# Fitting a minibinder to a Komagataeibacter sulfotransferase

This site on a sulfotransferase from Komagataeibacter poses a chemical problem: aromatic and aliphatic side chains lie right beside charged ones. Covering nonpolar surface is generally favorable, but stripping water from a charge is costly unless a partner takes its place. Our 85-residue minibinder meets this mixed surface mainly with its first two helices and the loop after them. All structures and binding effects here are model predictions, so experiments might show something different.

Target sequence: MSSEFIFHCMSGLPRSGSTLLAAILRQNPNVQHAGITSPVLPMIVKISSIMVEGELVTEFNESQRKNLIYGIIKNYYLNKTSTHNKNIIFDNHRMWCTRLNLLDYIDPNSKVICCVRDPVWIINSFERIIQSDPLLGSHLIPIEYRGTLHERVEALLSNGGAFGYCWKAIREAFYSKFSRKLIIVDYDTLTKRPKETLIRLESILGIKHHVYDFNNINFNSANRFDENLNTVGLHSVGKHIHPPSRHLEGSKNP

Starting binder: MNENFLYFIKAMASKVRKGKIEPENALKDILFYVMISVNMVSEPPRMTEKEINELLEKVFEKAKEKADDETKEEIKKLIEEELKK

Modelled complex:
Amino acid sequence: MSSEFIFHCMSGLPRSGSTLLAAILRQNPNVQHAGITSPVLPMIVKISSIMVEGELVTEFNESQRKNLIYGIIKNYYLNKTSTHNKNIIFDNHRMWCTRLNLLDYIDPNSKVICCVRDPVWIINSFERIIQSDPLLGSHLIPIEYRGTLHERVEALLSNGGAFGYCWKAIREAFYSKFSRKLIIVDYDTLTKRPKETLIRLESILGIKHHVYDFNNINFNSANRFDENLNTVGLHSVGKHIHPPSRHLEGSKNP
Amino acid sequence: MNENFLYFIKAMASKVRKGKIEPENALKDILFYVMISVNMVSEPPRMTEKEINELLEKVFEKAKEKADDETKEEIKKLIEEELKK
Repeated sequence: MSSEFIFHCMSGLPRSGSTLLAAILRQNPNVQHAGITSPVLPMIVKISSIMVEGELVTEFNESQRKNLIYGIIKNYYLNKTSTHNKNIIFDNHRMWCTRLNLLDYIDPNSKVICCVRDPVWIINSFERIIQSDPLLGSHLIPIEYRGTLHERVEALLSNGGAFGYCWKAIREAFYSKFSRKLIIVDYDTLTKRPKETLIRLESILGIKHHVYDFNNINFNSANRFDENLNTVGLHSVGKHIHPPSRHLEGSKNP
Repeated sequence: MNENFLYFIKAMASKVRKGKIEPENALKDILFYVMISVNMVSEPPRMTEKEINELLEKVFEKAKEKADDETKEEIKKLIEEELKK
């Protein structure tokens, strides 16, 4: 099977710049897709369990398994107006960090870009949401954890929370045997030195350098990202719809 | 931020005291926090568990000396030097 596309992934901590980075990457003429969370990983996980479990497992060989997985990726991203030069896909899902072995099985050259930020800052950014909607707050931090900052940090780092799941997933990937598939992108570095960040990222990914416009960034996908992560209620209650475009300078302000 | 790092350490200590996390995993969380705090665009380092623990001890001792931005930059340099080995 010939590869018609280059497949990479995006993941990261909530509120850590993955939407910003995806918007920047979409400026690259070779990038077919960089966007918000997609169903690709869930679909791959479900079909993979069918192909390796149960009474029908002998109906598949390894070539068929890979071809079917590639087929899901290829057909999900099929574009009626596609150009022959656009071949790089950045698939976004918070669970990619928990599936580095699956990603390596699919393509040994594929990477997961993980956007990260100071976890205490992230947790503080959720505090406003919790105070404005107690019912939504029970999803993030139990109401009885309204004490000190360190108590809120402890609660949000729990495995069942929206932040804690992502934190644990990236930490485990960081220490795993497939950690070379992980690329950490720090929010402060991305926003303070965006040109150097993209040059370094392109070098690690082995993709051709592009000159990005950091002063005119189109964020048209940002609101769907919030809606797809089950955190939409949090952001919709406490946030406004993002404007059609933003300058990178504005994204420096927390 | 050095203040945020102290709050994070306090949270990890509380989780260990309450039996919610093993001490080894709390140390891994602290090192991970430090690694993402050094303003990086990089693959994670290839380090053995022993090397990770040695680096964590060096970082922890440096952080105890001063909790300021200068110490954060010194910790960043220490980690970068260990990663280039």

Each design is made from the best design so far and compared with it. Residues numbered above 100 belong to the target, and the others belong to the binder unless stated otherwise.

## What do L31Y and F32D do?

Computed binding drops sharply. In the starting binder's second helix, Leu31 rests on Tyr175, while Phe32 sits among Trp167, Ile170, Arg171 and Phe174. The edited binder cannot be placed reliably, so there are no new contacts to read. Burying aspartate's charge in that largely nonpolar pocket is a plausible cause, though L31Y may contribute.

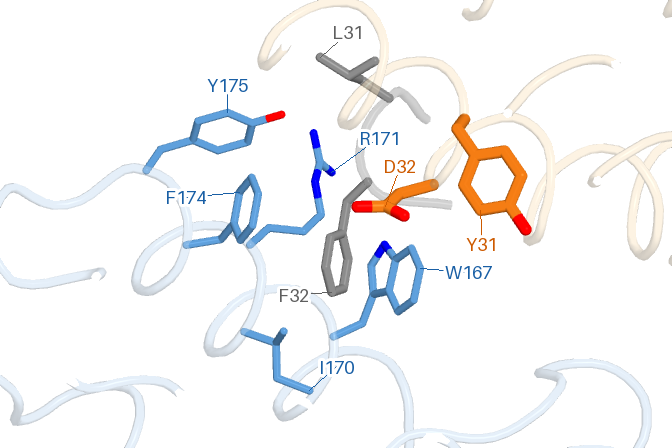
F32D and L31Y near target Trp167, Phe174 and Tyr175, with old side chains gray, new ones orange and target residues blue. In every panel, a dashed line is a polar contact in that particular model; only those that persist from model to model count as bonds in the text.

## How does F32M fare?

Computed binding holds steady. Methionine, flexible and nonpolar, reaches the same pocket residues as phenylalanine and also touches Tyr175. An aromatic ring appears unnecessary here, but the start remains the best design so far.

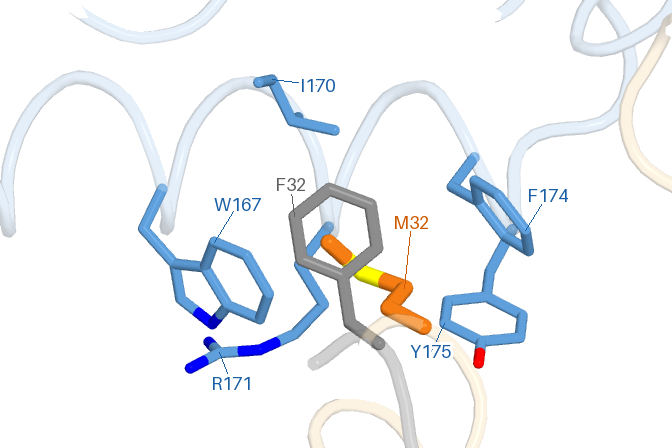
F32M among target Trp167, Ile170, Arg171, Phe174 and Tyr175.

## What about K18A, F32I and V41S?

Together they send computed binding far down. Ala18 loses lysine's salt bridge from the first helix to Glu154, and branched Ile32 misses Ile170. In the loop, Ser41 only grazes Arg200, where valine lay against Thr189, Thr197 and Arg200. Any of these losses could matter.

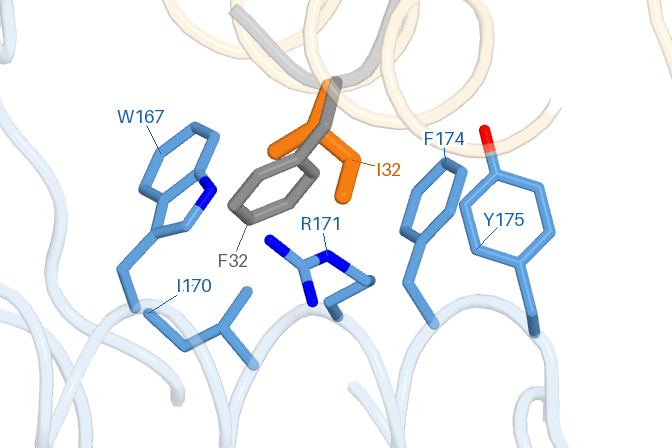
F32I beside target Trp167, Ile170 and Phe174.

## Where do Y7M, Y33F and R46W lead?

They lead to a large fall in computed binding. Met7 gives up the first helix's contact with Leu149. Phe33 still meets Pro119 and Trp167, but lacks the hydroxyl for tyrosine's hydrogen bond to Asp118. Trp46 removes a positive charge near Arg180 and hydrogen-bonds to the Tyr175 backbone, apparently without making up the difference.

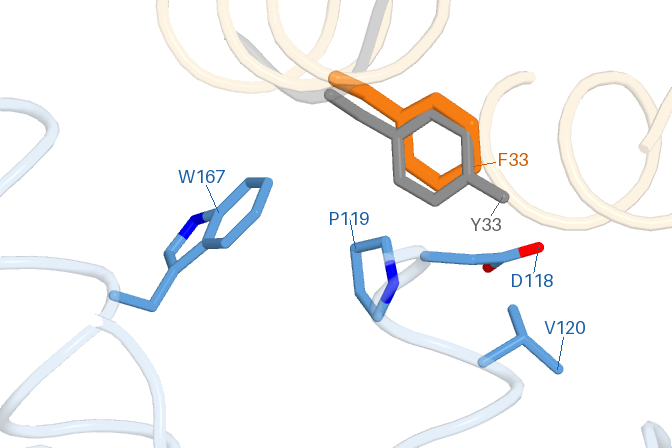
Y33F near target Asp118, Pro119 and Trp167.

## What happens with K18L, V41M and E43D?

Computed binding goes down steeply. Leu18 cannot keep the salt bridge to Glu154, and the shorter Asp43 loses the one to Lys111. Met41 retains Thr197 and Arg200 but leaves Thr189. The whole binder also shifts, which makes the causes hard to separate.

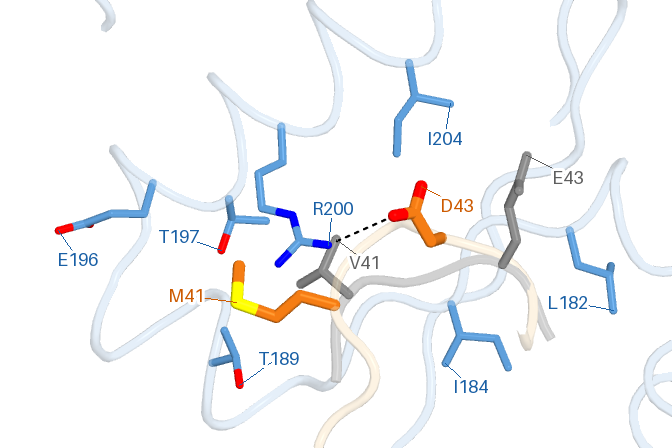
V41M and E43D near target Thr197, Arg200 and Ile204.

## What does E43K do on its own?

Computed binding is essentially unchanged. Reversing this loop charge trades the Lys111 salt bridge and Ile204 contact for a contact with Arg180, while Asn39 engages Thr189 more closely. That salt bridge therefore seems replaceable.

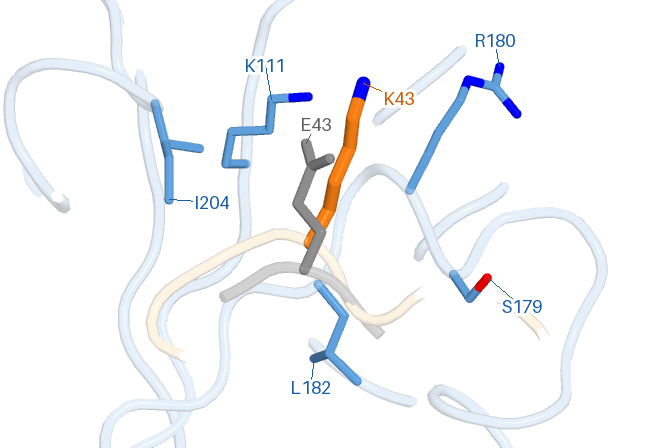
E43K with target Lys111, Arg180 and Ile204.

## How do K15L, N39L and V41T compare?

Computed binding goes down. Leu15 touches Glu154 as lysine did, but the binder shifts, and neither Leu39 nor Thr41 keeps a stable contact around Thr189 and Arg200. Threonine has valine's shape with a hydroxyl replacing a methyl, so added polarity may be part of the cost.

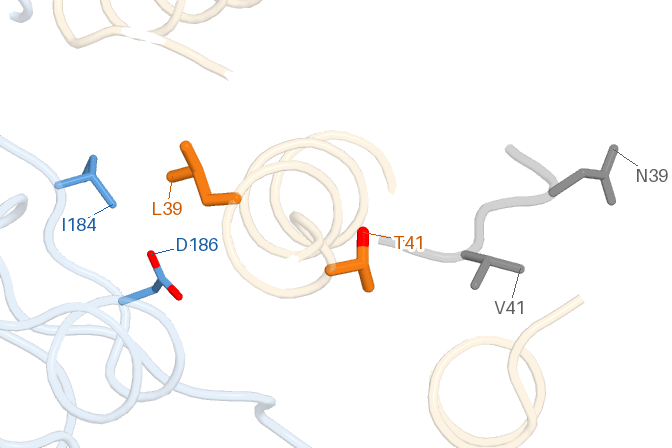
V41T and N39L near target Ile184 and Asp186, with the old binder overlaid on the new placement.

## What comes of A11I, M12I and K20Q?

Computed binding stays about level. On the first helix, Ile11 keeps alanine's contact with Val153 and exchanges His150 and Glu154 for Leu157. Ile12 loses a faint touch on Leu157. Just past the helix, Gln20 gives up a salt bridge to Glu154, suggesting that this pairing is dispensable. The start is still the best design so far.

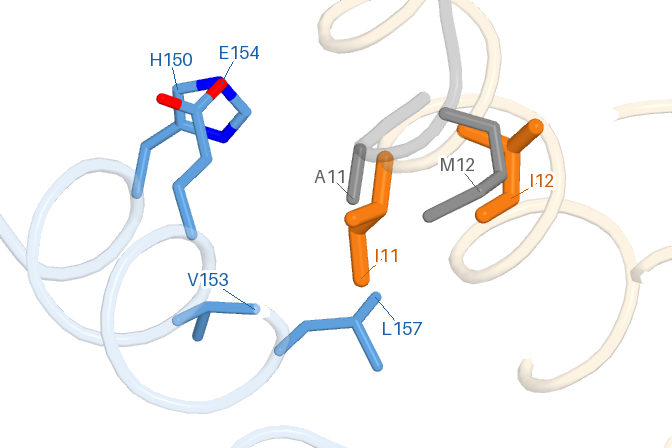
A11I and M12I facing target His150, Val153, Glu154 and Leu157.

## What do N25E, M40G and E43I change?

Computed binding goes up, and all three edits carry forward. On the second helix, Glu25 turns a glancing contact with Arg171 into a salt bridge. Ile43 gives up Lys111 and lies against Arg180 and Ile204, whose hydrocarbon portions suit it. Gly40 loses a backbone hydrogen bond to Asp186, but its flexibility may help Val41 and Pro44 reach Val185 and Ile184, respectively. No single edit can be given the credit.

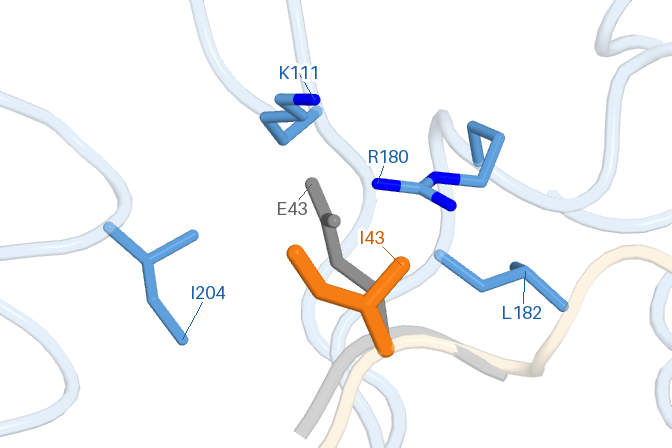
E43I among target Lys111, Arg180, Leu182 and Ile204.

## How about N4R, K28E and P44L?

This set lowers computed binding. Arg4 replaces a hydrogen bond to Asp118 with a salt bridge, but Glu28 largely lets go of Tyr175. Leu44 leaves proline's place by Phe174 and Leu182 for the surface around Thr197, and the binder shifts. Proline's rigid ring may have kept the loop aligned.

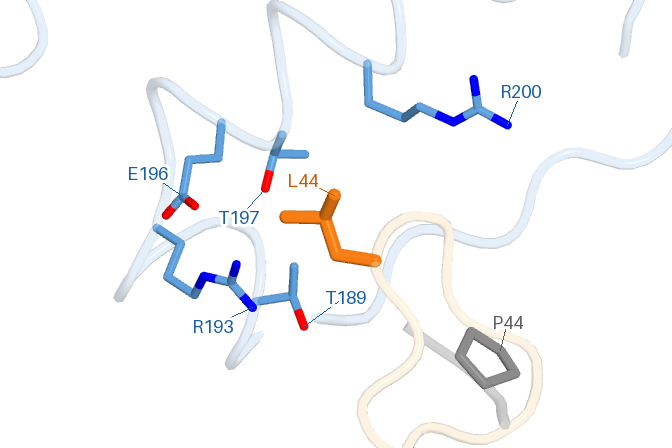
P44L near target Thr189, Thr197 and Arg200, with the old binder overlaid on the new placement.

## What is the effect of L31T, F32Y and I36M?

Computed binding declines. The smaller Thr31 only skims Tyr175. Tyr32 gains a hydrogen bond to the Trp167 backbone but loses Phe174, while Met36 keeps Val116 and Trp167 and extends to the target's Leu13. Poorer coverage of Phe174 and Tyr175 may outweigh the additions.

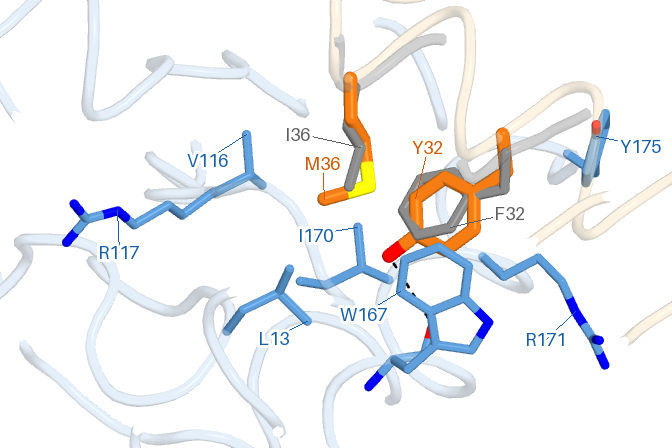
F32Y and I36M with target Leu13, Val116, Trp167 and Ile170.

## Where do K15L, F32M and I43K leave things?

They leave computed binding about where it was. Leu15 adds Leu157 to its Glu154 contact, and Met32 preserves the pocket contacts. Lys43 still meets Ile204 but brings a positive charge near Lys111. Small gains and costs may cancel, and these edits are not kept.

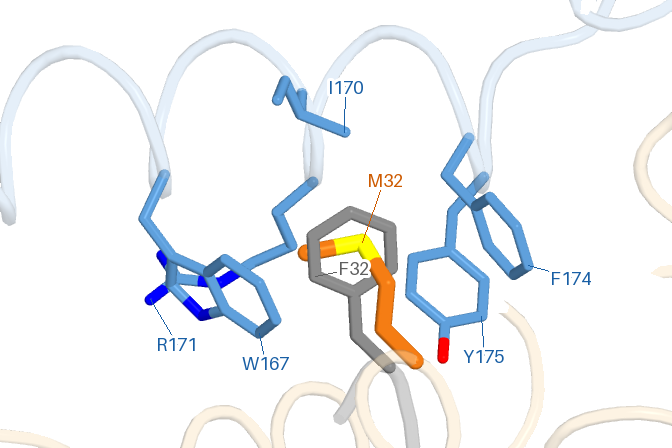
F32M beside target Trp167, Ile170, Arg171 and Phe174.

## What follows from Y7D and F8Y?

A steep drop in computed binding follows. Tyr7 had touched Leu149 and Gly250, and Phe8 had nestled against Pro119, Leu157 and Trp167. Neither replacement holds a lasting contact, and the binder moves. Adding a charge and a hydroxyl probably makes this face of the first helix too polar.

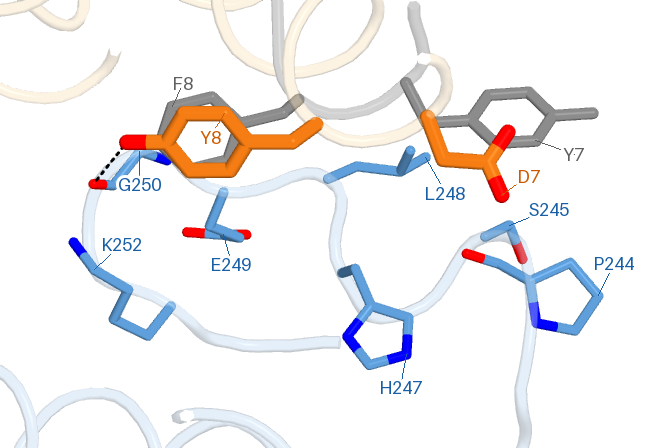
Y7D and F8Y with target His247, Leu248 and Gly250, the old binder overlaid on the new placement.

## How do D29I and I36T fare?

Computed binding falls a long way. Ile29 still touches Arg171, but cannot form aspartate's salt bridge to it or its hydrogen bond to Trp167. Thr36 leaves Val116 and Trp167 for Ile184. Both swaps look mismatched: a nonpolar group faces polar partners, and a polar group replaces a hydrophobic contact.

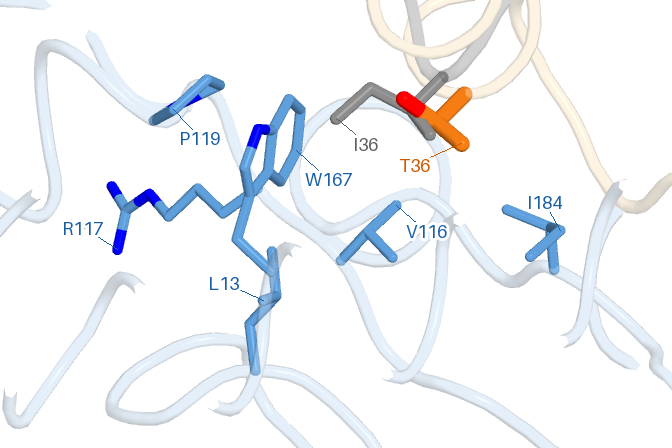
I36T near target Val116, Trp167 and Ile184.

## What happens with F32Q and G40M?

The pair brings computed binding down. Gln32 keeps the pocket contacts and adds hydrogen bonds to the target backbone, while Met40 replaces glycine's light contacts with a backbone hydrogen bond to Thr189. These contacts do not explain the decline. Burying glutamine's amide may cost more than its bonds repay, or the loop may miss glycine's flexibility.

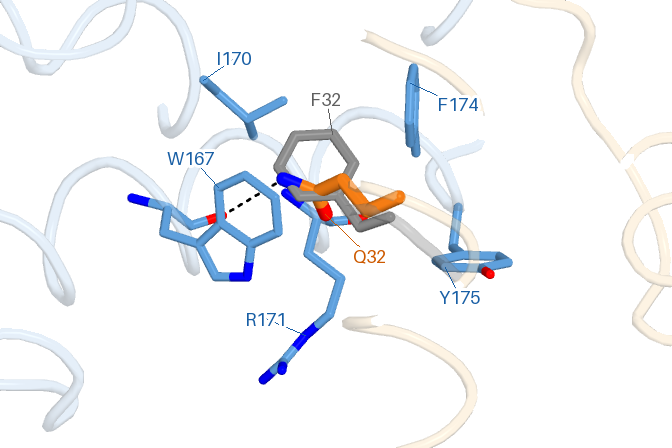
F32Q among target Trp167, Ile170, Arg171 and Phe174.

## What do M1L and F8I do?

Computed binding decreases. Position 1 has no stable contact before or after. Ile8 touches Val120 instead of Pro119, Leu157 and Trp167, and the shifted first helix loses contacts with His150 and Glu154. F8I is the likelier cause, perhaps because a branched side chain cannot match the ring's reach.

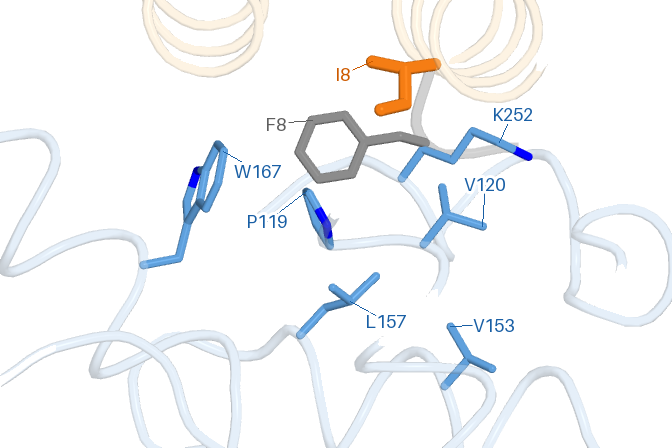
F8I near target Pro119, Val120, Leu157 and Trp167, with the old binder overlaid on the new placement.

## What about A11V and K20G?

Computed binding rises, and both edits join the best design so far. Val11 keeps Val153, a suitably nonpolar neighbor, but no longer meets Glu154. Gly20 drops lysine's now faint contact with that glutamate. Elsewhere, Met47 gains Phe174, while Phe8 loses Pro119 and Leu157. The contacts offer no clear explanation, though glycine may ease the turn between the helices.

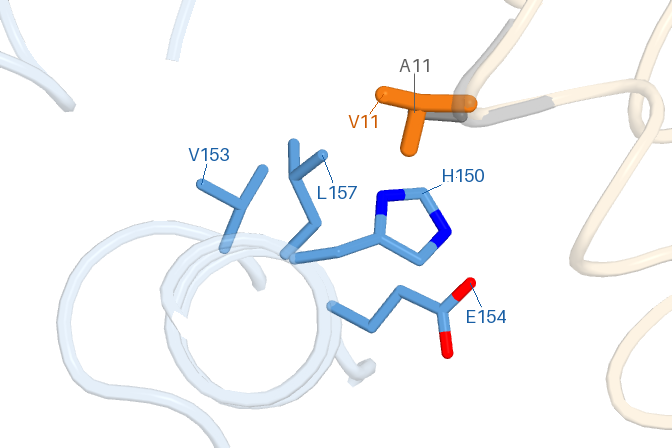
A11V facing target His150, Val153, Glu154 and Leu157.

## How does F32M fare in this background?

Computed binding goes up, and the edit is kept. Met32 retains Trp167, Ile170, Arg171 and Phe174, and its backbone gains a hydrogen bond to Tyr175. Nearby, Asp29 settles against Trp167 as Tyr33 leaves it. Since the same edit is neutral in the starting binder, its benefit seems to depend on the other accumulated edits.

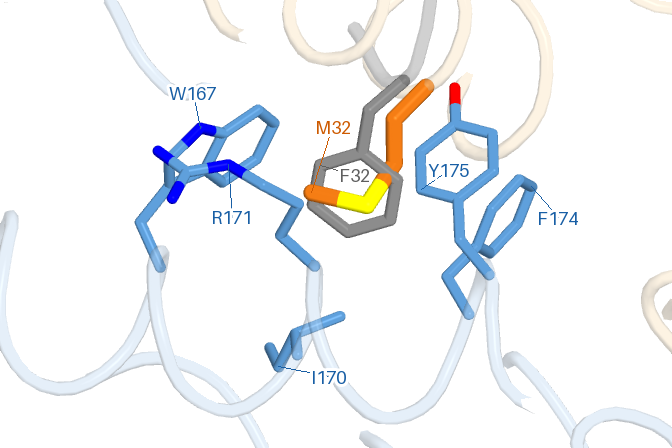
F32M with target Trp167, Ile170, Arg171, Phe174 and Tyr175.

## The design with A11V, K20G, N25E, F32M, M40G and E43I

This combination is the best overall, with a confidently predicted interface and computed binding far above that of the start.

Final sequence: MNENFLYFIKVMASKVRKGGIEPEEALKDILMYVMISVNGVSIPPRMTEKEINELLEKVFEKAKEKADDETKEEIKKLIEEELKK

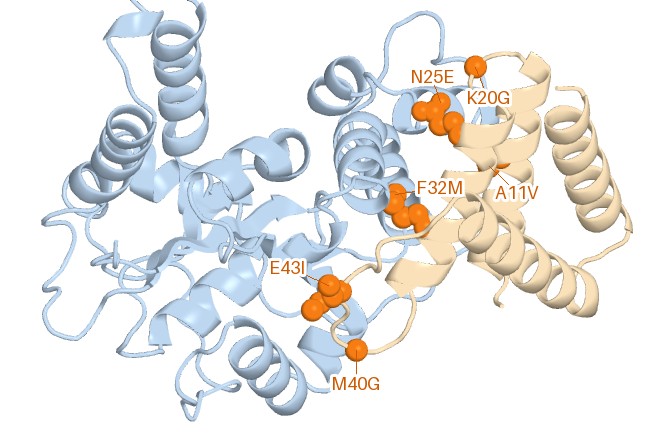
The whole final complex, with the target pale blue, the binder pale orange and side chains that differ from the start as orange spheres.

## What this target wants from a binder

The predictions favor a nonpolar center on the binder's second helix. Position 32 suits methionine or phenylalanine against target Trp167, Ile170, Arg171 and Phe174, with Leu31 and Ile36 retained nearby. On the first helix, they favor keeping Tyr7 and Phe8.

Around that center, the favored designs give the target's charges partners: Asp29 for Arg171, with Glu25 nearby, Lys18 for Glu154, and the hydrogen-bond donors Asn4 and Tyr33 for Asp118. In the loop, they combine flexible Gly40, nonpolar Val41 and rigid Pro44 along the target strand around Ile184. Positions 11, 20 and 43 are more tolerant.

The predictions argue against aspartate, glutamine, tyrosine or isoleucine at 32, polar replacements at 8, 36 or 41, and removing the polar partners at 18, 29 or 33. These cautions come from combined edits, so each is an inference about the individual position.